# Minibinder mutants against an SRR1-like domain-containing protein

The target was an SRR1-like domain-containing protein from leotiomyceta.

Target sequence: MPHAVEVERTTQSKRTSKTKVSSSRDLRQLQNLYNDTRDRYAGSSLAIAITHLLESKANPTVKRIVSLGLGSLKSTDQSRRLKQLTIFLAIAEQIKLRQPKLEIYAQDPSFSKTDEAFLQSLGVNILSTPSATELGDAAQYIDDSTLVYCPFLTLEAYELLFATGAVKFFIGDDFDALRVKWPKRSSGWNEVEALSRRFVQGLRKRIISGGDDFWDVEDKPFPMAMYFSAVQRQQDRQTKAKL

Starting binder sequence: MEYEVSEELQELFMKLYRQMAEETGQGEGLAYLFLLKDPLKTLDNFYKRYGDEMTEEQKAEYREIYEKVKEQLS

Here is the predicted structure of the unmutated complex.
């Protein structure tokens, strides 16, 4: 019986009274762990590399950033997920220096209420996802002004995301590194090759270096890269087609 | 479509998924979503992708999970 008529009492939805106490302790613990992770990030080679990448004038203008697939901060992989979150928020903070009205979103069907409350306390708007065949609410926030933060997704998730046709700027798995990690002739190798050819090969790529002083071996980190459509002010090859 | 796969089976599958994903550097982000939406298709695709890399113990775990999911859906 997960919830009950615990009216405890009639004045308010009572199922929440004990949840509130537990959530408060959990939130303080998460905040402390996040603060420690953020301090470690700030001194890392990864922070330097990402700051440098985000300063490039070649980057598209960003009005919103969307995290997909962060996972629950209550999972057994808490340390890795806090590091994944720390990178996301550091990117958002950097962009905010030039875009003070930056909108920050996250979507993951595994988020608990504690996860949502914690993320909201850090300025993150939580989006809902109803099914595996749809991106859910995130789909309406992904456009030419969106940076999608999506490292460590399954191949199915990348296909779902890229098939929208809306992703023009993302930080995710380094697809070249991903291809060589799969056994040749395996189904996974072929899937990565197909995804890369269809969706990634035409994008500019910036490798995200560093991180040995931030990730632990137990985190099992995977290389990330920044991908974006090059800004093309003049595309004269098809001047007639534009008309 | 309604999800009928128990939380216990979901966790067993995600544990196996994470083991296989770590060997290739592939993440497991959002794998949970696909299992909940179309469990048998998700399991079939998982075996197609990872089956050749599984140990005999992992194959046995996969088969047990598969049969239990079939039972829960029938």
């Amino acid at each position: 019986m997960p919830h009950a008529v615990e009216v405890e009492r009639t004045t308010q939805s009572k199922r929440t009274s004990k949840t509130k106490v537990s959530s408060s302790r959990d939130l303080r613990q998460l905040q402390n762990l996040y603060n420690d992770t953020r301090d470690r990030y700030a001194g890392s080679s990864l922070a330097i590399a990402i700051t440098h990448l985000l300063e490039s004038k070649a980057n598209p203008t960003v009005k919103r950033i969307v995290s997909l697939g962060l996972g629950s901060l209550k999972s057994t992989d808490q340390s890795r997920r806090l590091k994944q979150l720390t990178i996301f928020l550091a990117i958002a903070e950097q962009i905010k220096l030039r875009q003070p009205k930056l909108e920050i979103y996250a979507q993951d069907p595994s988020f608990s209420k504690t996860d949502e409350a914690f993320l909201q306390s850090l300025g993150v708007n939580i989006l809902s996802t109803p099914s595996a065949t749809e991106l859910g609410d995130a789909a309406q926030y992904i456009d030419d002004s969106t940076l999608v933060y999506c490292p460590f997704l399954t191949l199915e998730a990348y296909e779902l995301l890229f098939a929208t046709g809306a992703v023009k700027f993302f930080i995710g798995d380094d697809f070249d590194a991903l291809r060589v990690k799969w056994p040749k002739r395996s189904s996974g190798w072929n899937e990565v090759e197909a995804l890369s050819r269809r969706f990634v090969q035409g994008l500019r790529k910036r490798i995200i270096s560093g991180g040995d002083d931030f990730w632990d071996v137990e985190d099992k980190p995977f290389p990330m890269a920044m991908y974006f459509s090059a800004v093309q002010r003049q595309q004269d090859r098809q001047t007639k087609a534009k008309l | 479509m309604e999800y009928e796969v128990s939380e216990e089976l979901q966790e067993l599958f995600m544990k196996l998924y994470r083991q296989m994903a770590e060997e290739t550097g592939q993440g497991e982000g959002l794998a949970y979503l696909f299992l909940l939406k179309d469990p048998l298709k998700t399991l079939d695709n998982f075996y197609k992708r990872y089956g050749d890399e599984m140990t005999e113990e992992q194959k046995a775990e996969y088969r047990e999970i598969y049969e239990k999911v079939k039972e829960q859906l029938s």

Nothing was measured in the laboratory; all structures and effects on binding are computed predictions.

## 1. Q26D

Once Q26D was introduced, the design became a far weaker predicted binder. In the binder's loop, Q26 had hydrogen-bonded to the backbone of target L153 and rested against T154, L155 and W182. The mutant could not be placed reliably. Aspartate may be too short for that bond, and its charge costly to bury.

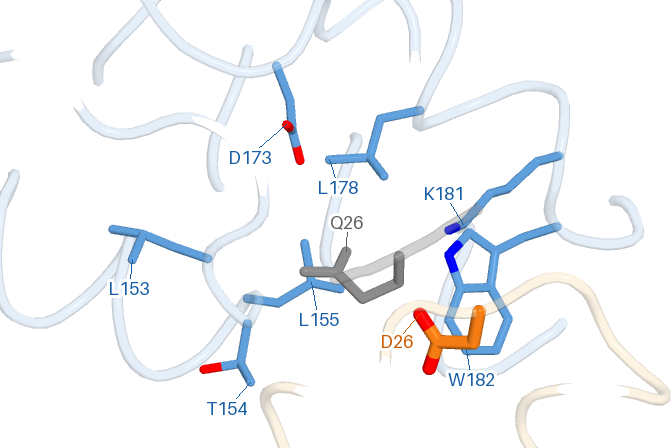
Q26D near target L153, T154, L155 and W182, with the old side chain gray, the new one orange and target residues blue. These views use one predicted model apiece and draw its polar contacts as dashes; a bond that most other predictions lack is treated as absent in the text.

## 2. T24P

T24P greatly worsened modelled binding. T24, in the binder's first helix, had leaned on target W182, and the mutant had no well-defined bound position. Proline lacks a backbone amide hydrogen and may have distorted the helix leading into the binding loop.

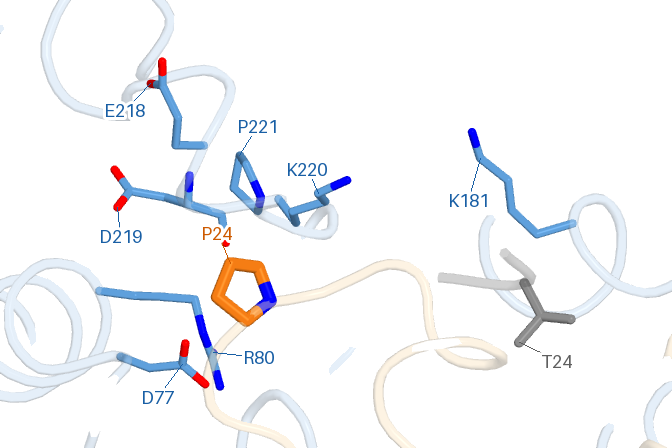
T24P overlaid on the baseline pose, near target K181, D219 and K220.

## 3. L30A

With L30A in place, binding was expected to be poorer. Binder loop residue L30 had nestled against target G69, L153 and A157. The mutant's placement was uncertain, but alanine's methyl group probably left this nonpolar patch underfilled.

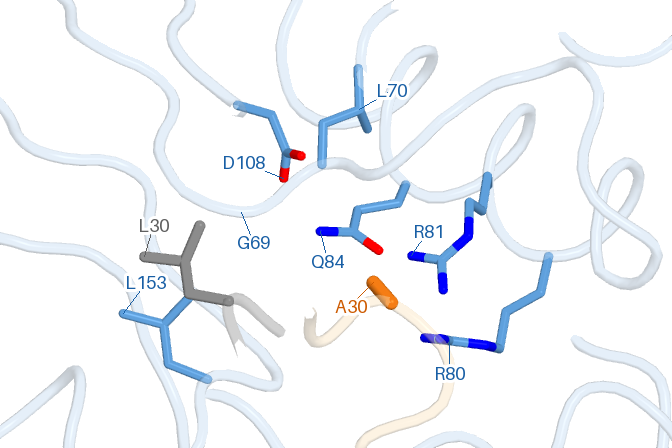
L30A overlaid on the baseline pose, near target G69, L70 and L153.

## 4. L33E

Judged against the baseline, the L33E mutant's predicted hold was far looser. L33, in the binder's second helix, had only grazed target P109 and T129, so lost contacts hardly explain why no convincing complex emerged. A charge may be poorly tolerated here, either beside the target or within the binder's fold.

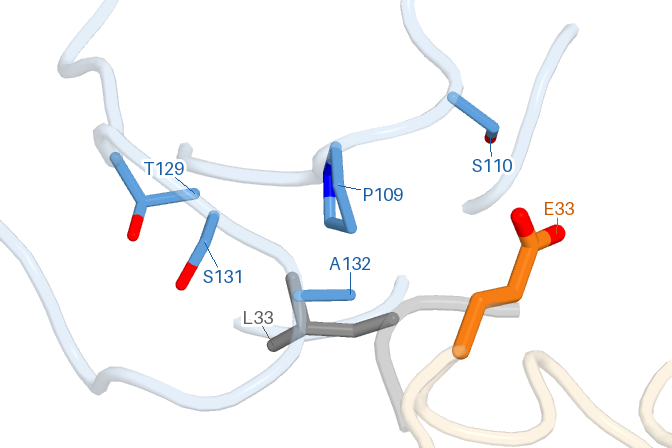
L33E beside target P109, S110 and T129.

## 5. R49V

In brief, predicted binding with R49V was much worse. R49, in the binder's third helix, had formed salt bridges with target E156 and E191 and lain against W182. No reliable complex was obtained, plausibly because valine offers neither the reach nor the charge to engage those glutamates.

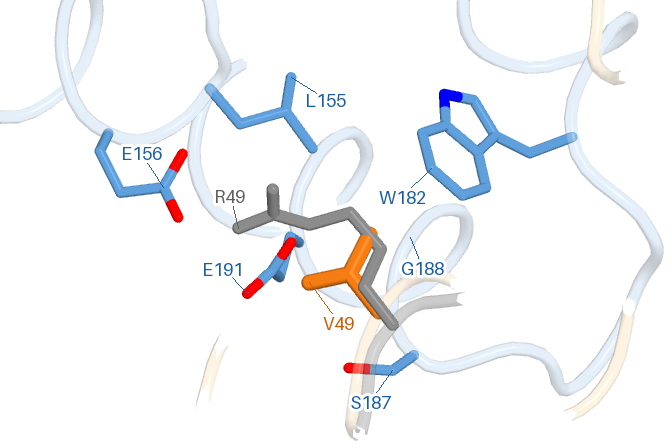
R49V overlaid on the baseline pose, near target E156, W182 and E191.

## 6. R49L

Once R49L was made, computed binding became far weaker, and the binder's position was unresolved. Leucine is longer than valine but equally unable to pair with target E156 and E191, suggesting that nonpolar bulk could not replace arginine's salt bridges.

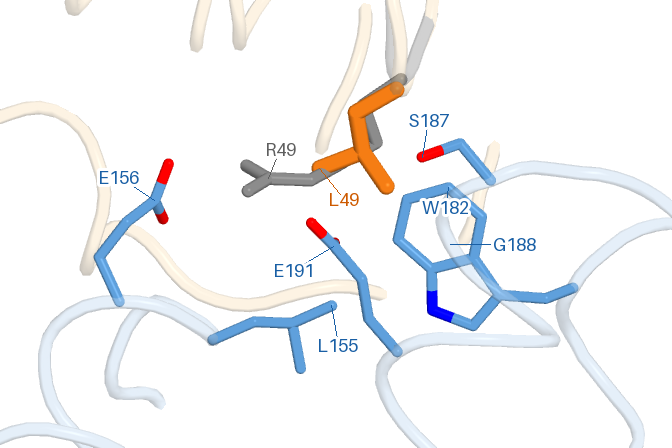
R49L superimposed on the baseline, with target L155, E156 and E191.

## 7. Y50M

Y50M sharply reduced predicted binding. Y50, in the binder's third helix, had sat against target W182, whereas the mutant had no dependable docking arrangement. A flexible methionine may be a poor substitute for a flat aromatic ring at this position.

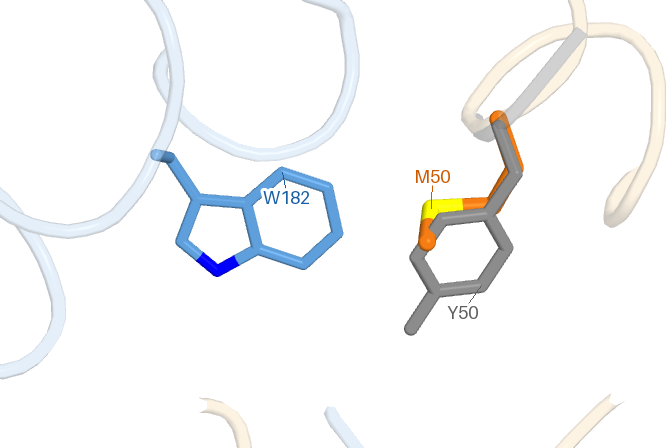
Y50M overlaid on the baseline pose, beside target W182.

## 8. R49K

With R49K, binding was predicted to be far poorer. Although the positive charge remained, the mutant could not be positioned with confidence. Arginine's longer reach and broad guanidinium group may be needed to span target E156 and E191 while covering W182.

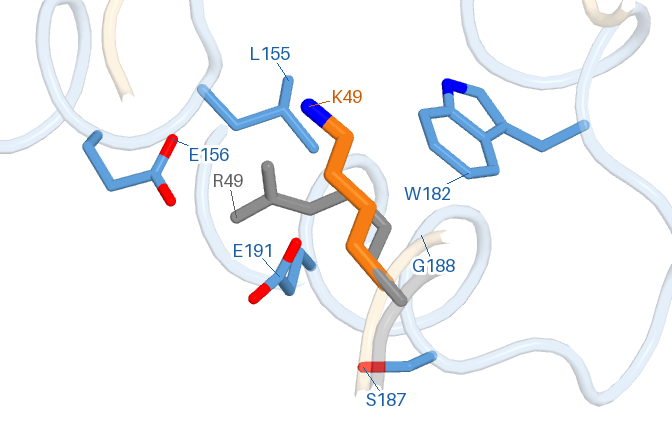
R49K superimposed on the baseline, with target E156, W182 and E191.

## 9. E53V

Compared with the baseline, still the starting design, the E53V mutant had a firmer modelled hold. E53, in the binder's third helix, had made no consistent target contact, while valine lay against target P183. A nonpolar side chain probably suited the proline ring better than a carboxylate did. E53V was carried forward.

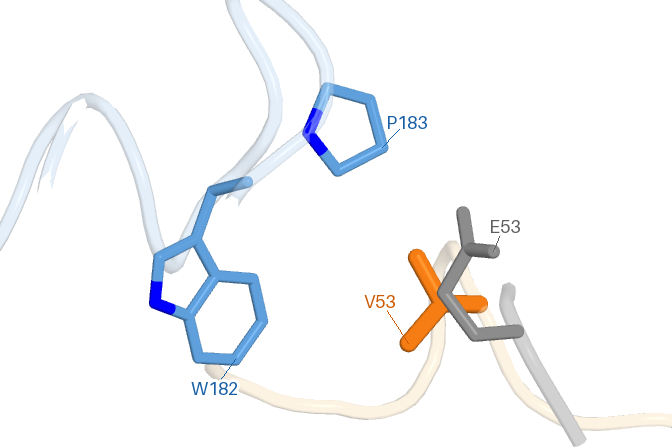
E53V beside target W182 and P183.

## 10. Q26I

The prediction for Q26I was, in short, much worse. In the new baseline, binder Q26 had kept its hydrogen bond to the target's L153 backbone and touched L155 and L178. Isoleucine, whose side chain cannot hydrogen-bond, gave no clear binding mode. Together with Q26D, this suggested a need for a neutral hydrogen-bond donor.

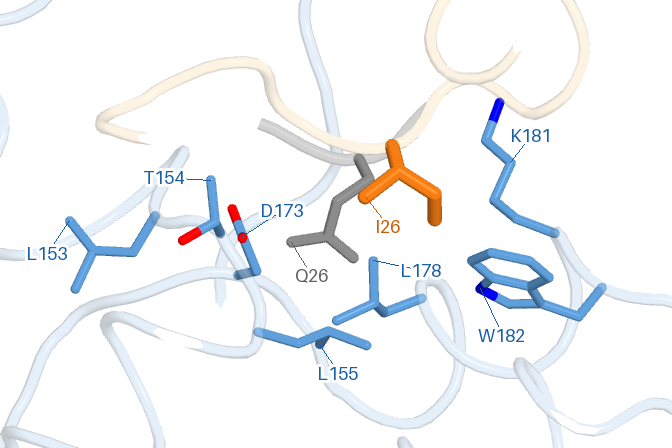
Q26I among target L153, L155, L178 and W182.

## 11. Y50W

Once Y50W was introduced, the design became a tighter predicted binder. Tryptophan met target W182 as tyrosine had, and its larger ring system may have covered that residue more fully. The contrast with methionine pointed to a preference for aromatic surface. Y50W joined E53V in the baseline.

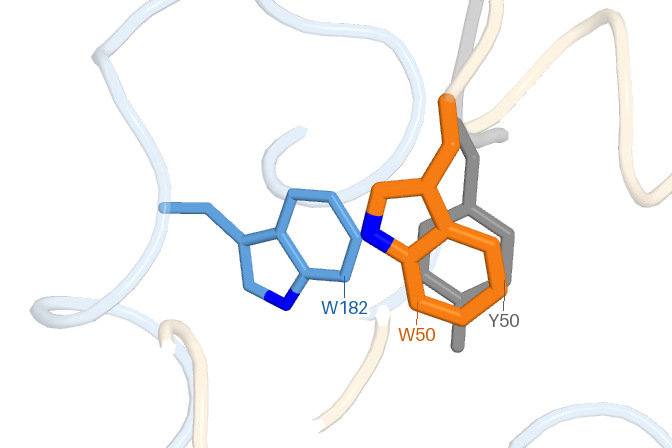
Y50W beside target W182.

## 12. R49E

R49E severely worsened computed binding and left no trustworthy bound structure. Binder R49 had contacted target L155 and W182 while pairing with E156 and E191. Reversing the charge presumably turned attraction to those glutamates into repulsion.

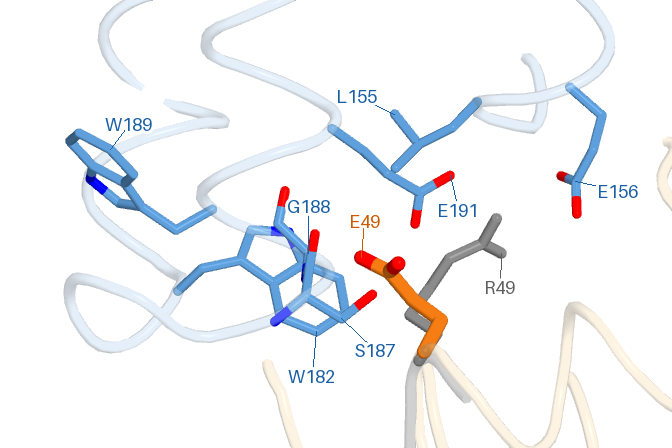
R49E overlaid on the baseline pose, near target L155, E156, W182 and E191.

## 13. V53M

With V53M in place, binding was expected to be far better. In the baseline containing W50, binder V53 no longer touched the target consistently, but methionine reached target W182. Its longer, flexible side chain probably extended the nonpolar surface around that tryptophan. M53 replaced V53 in the baseline.

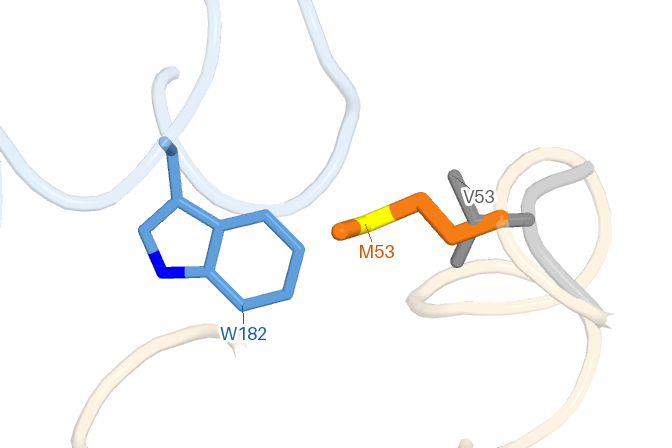
V53M beside target W182.

## 14. R49Y

Relative to the baseline, the R49Y mutant's predicted grip was far looser, and its placement was doubtful. Tyrosine could in principle lie against target L155 and W182, but cannot form salt bridges with E156 and E191. The aromatic character favored at neighboring binder position 50 apparently did not suffice here.

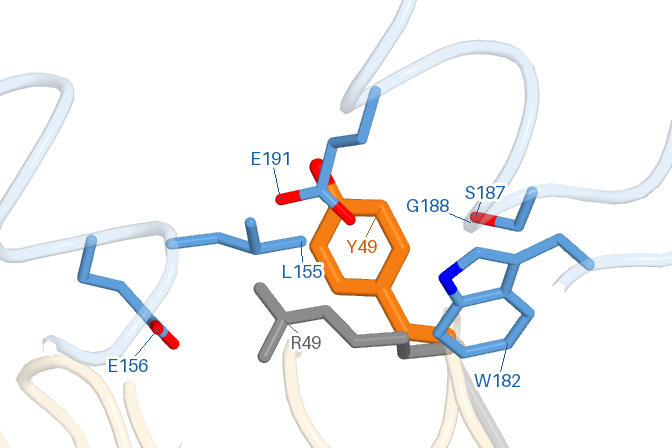
R49Y superimposed on the baseline, with target E156, W182 and E191.

## 15. F34I

Put simply, modelled binding with F34I was much worse. F34, in the binder's second helix, had covered target E156, A157 and L160, and the mutant lacked a settled orientation. The smaller, β-branched isoleucine probably could not span this helical surface as the phenyl ring had.

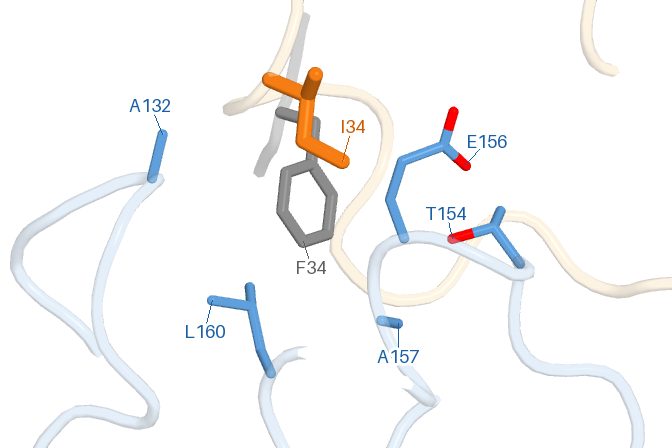
F34I near target E156, A157 and L160.

## 16. G27L

Once G27L was introduced, predicted binding became far weaker, with no credible complex. Binder loop residue G27 had only brushed target F152, L153 and T154, so its contacts explain little. Leucine may have crowded this close approach or disfavored a backbone turn accessible to glycine.

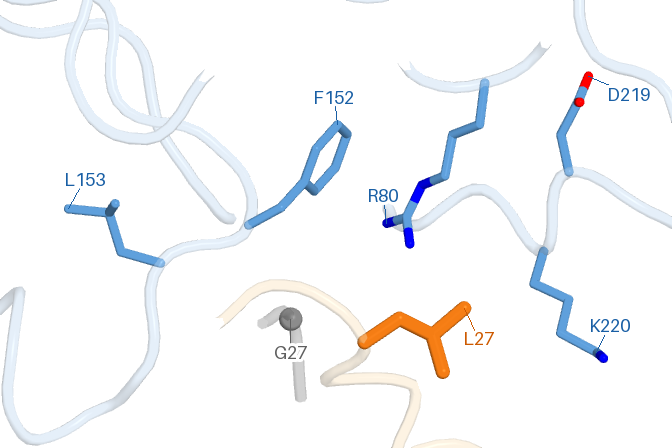
G27L near target R80, F152 and L153.

## The best design and what the predictions favor

The best design carried Y50W and E53M, the latter reached through valine, and was predicted to bind far better than the start, with a confidently modelled interface.

Final binder sequence: MEYEVSEELQELFMKLYRQMAEETGQGEGLAYLFLLKDPLKTLDNFYKRWGDMMTEEQKAEYREIYEKVKEQLS

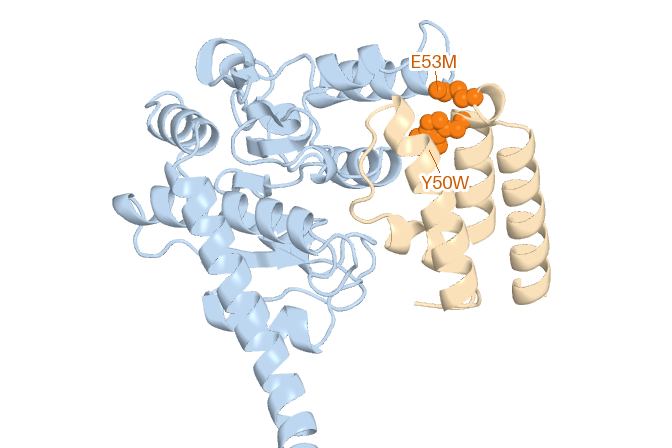
The final complex, with the target pale blue, the binder pale orange and side chains that differ from the start as orange spheres.

The predictions favor surrounding target W182 with a large aromatic at binder position 50 and a long nonpolar side chain at 53, alongside T24, Q26 and R49. Position 49 calls for arginine, which bridges target E156 and E191. Position 26 favors glutamine, whose hydrogen-bond partner was the target's L153 backbone earlier and W182 in the final model.

Binder L30 and F34 supply nonpolar bulk around target A157. The backbones of binder E28 and G29 hydrogen-bond to target F152, and G29 also to T154. Binder E22, E28 and K37 form salt bridges with target K220, R81 and E134, respectively, although no mutant tested these positions or G29.

The predictions argue against replacing binder R49, even with lysine, or shrinking the side chains at 30, 34 and 50. They also disfavor proline at 24, aspartate or isoleucine at 26, bulk at 27 and negative charge at 33.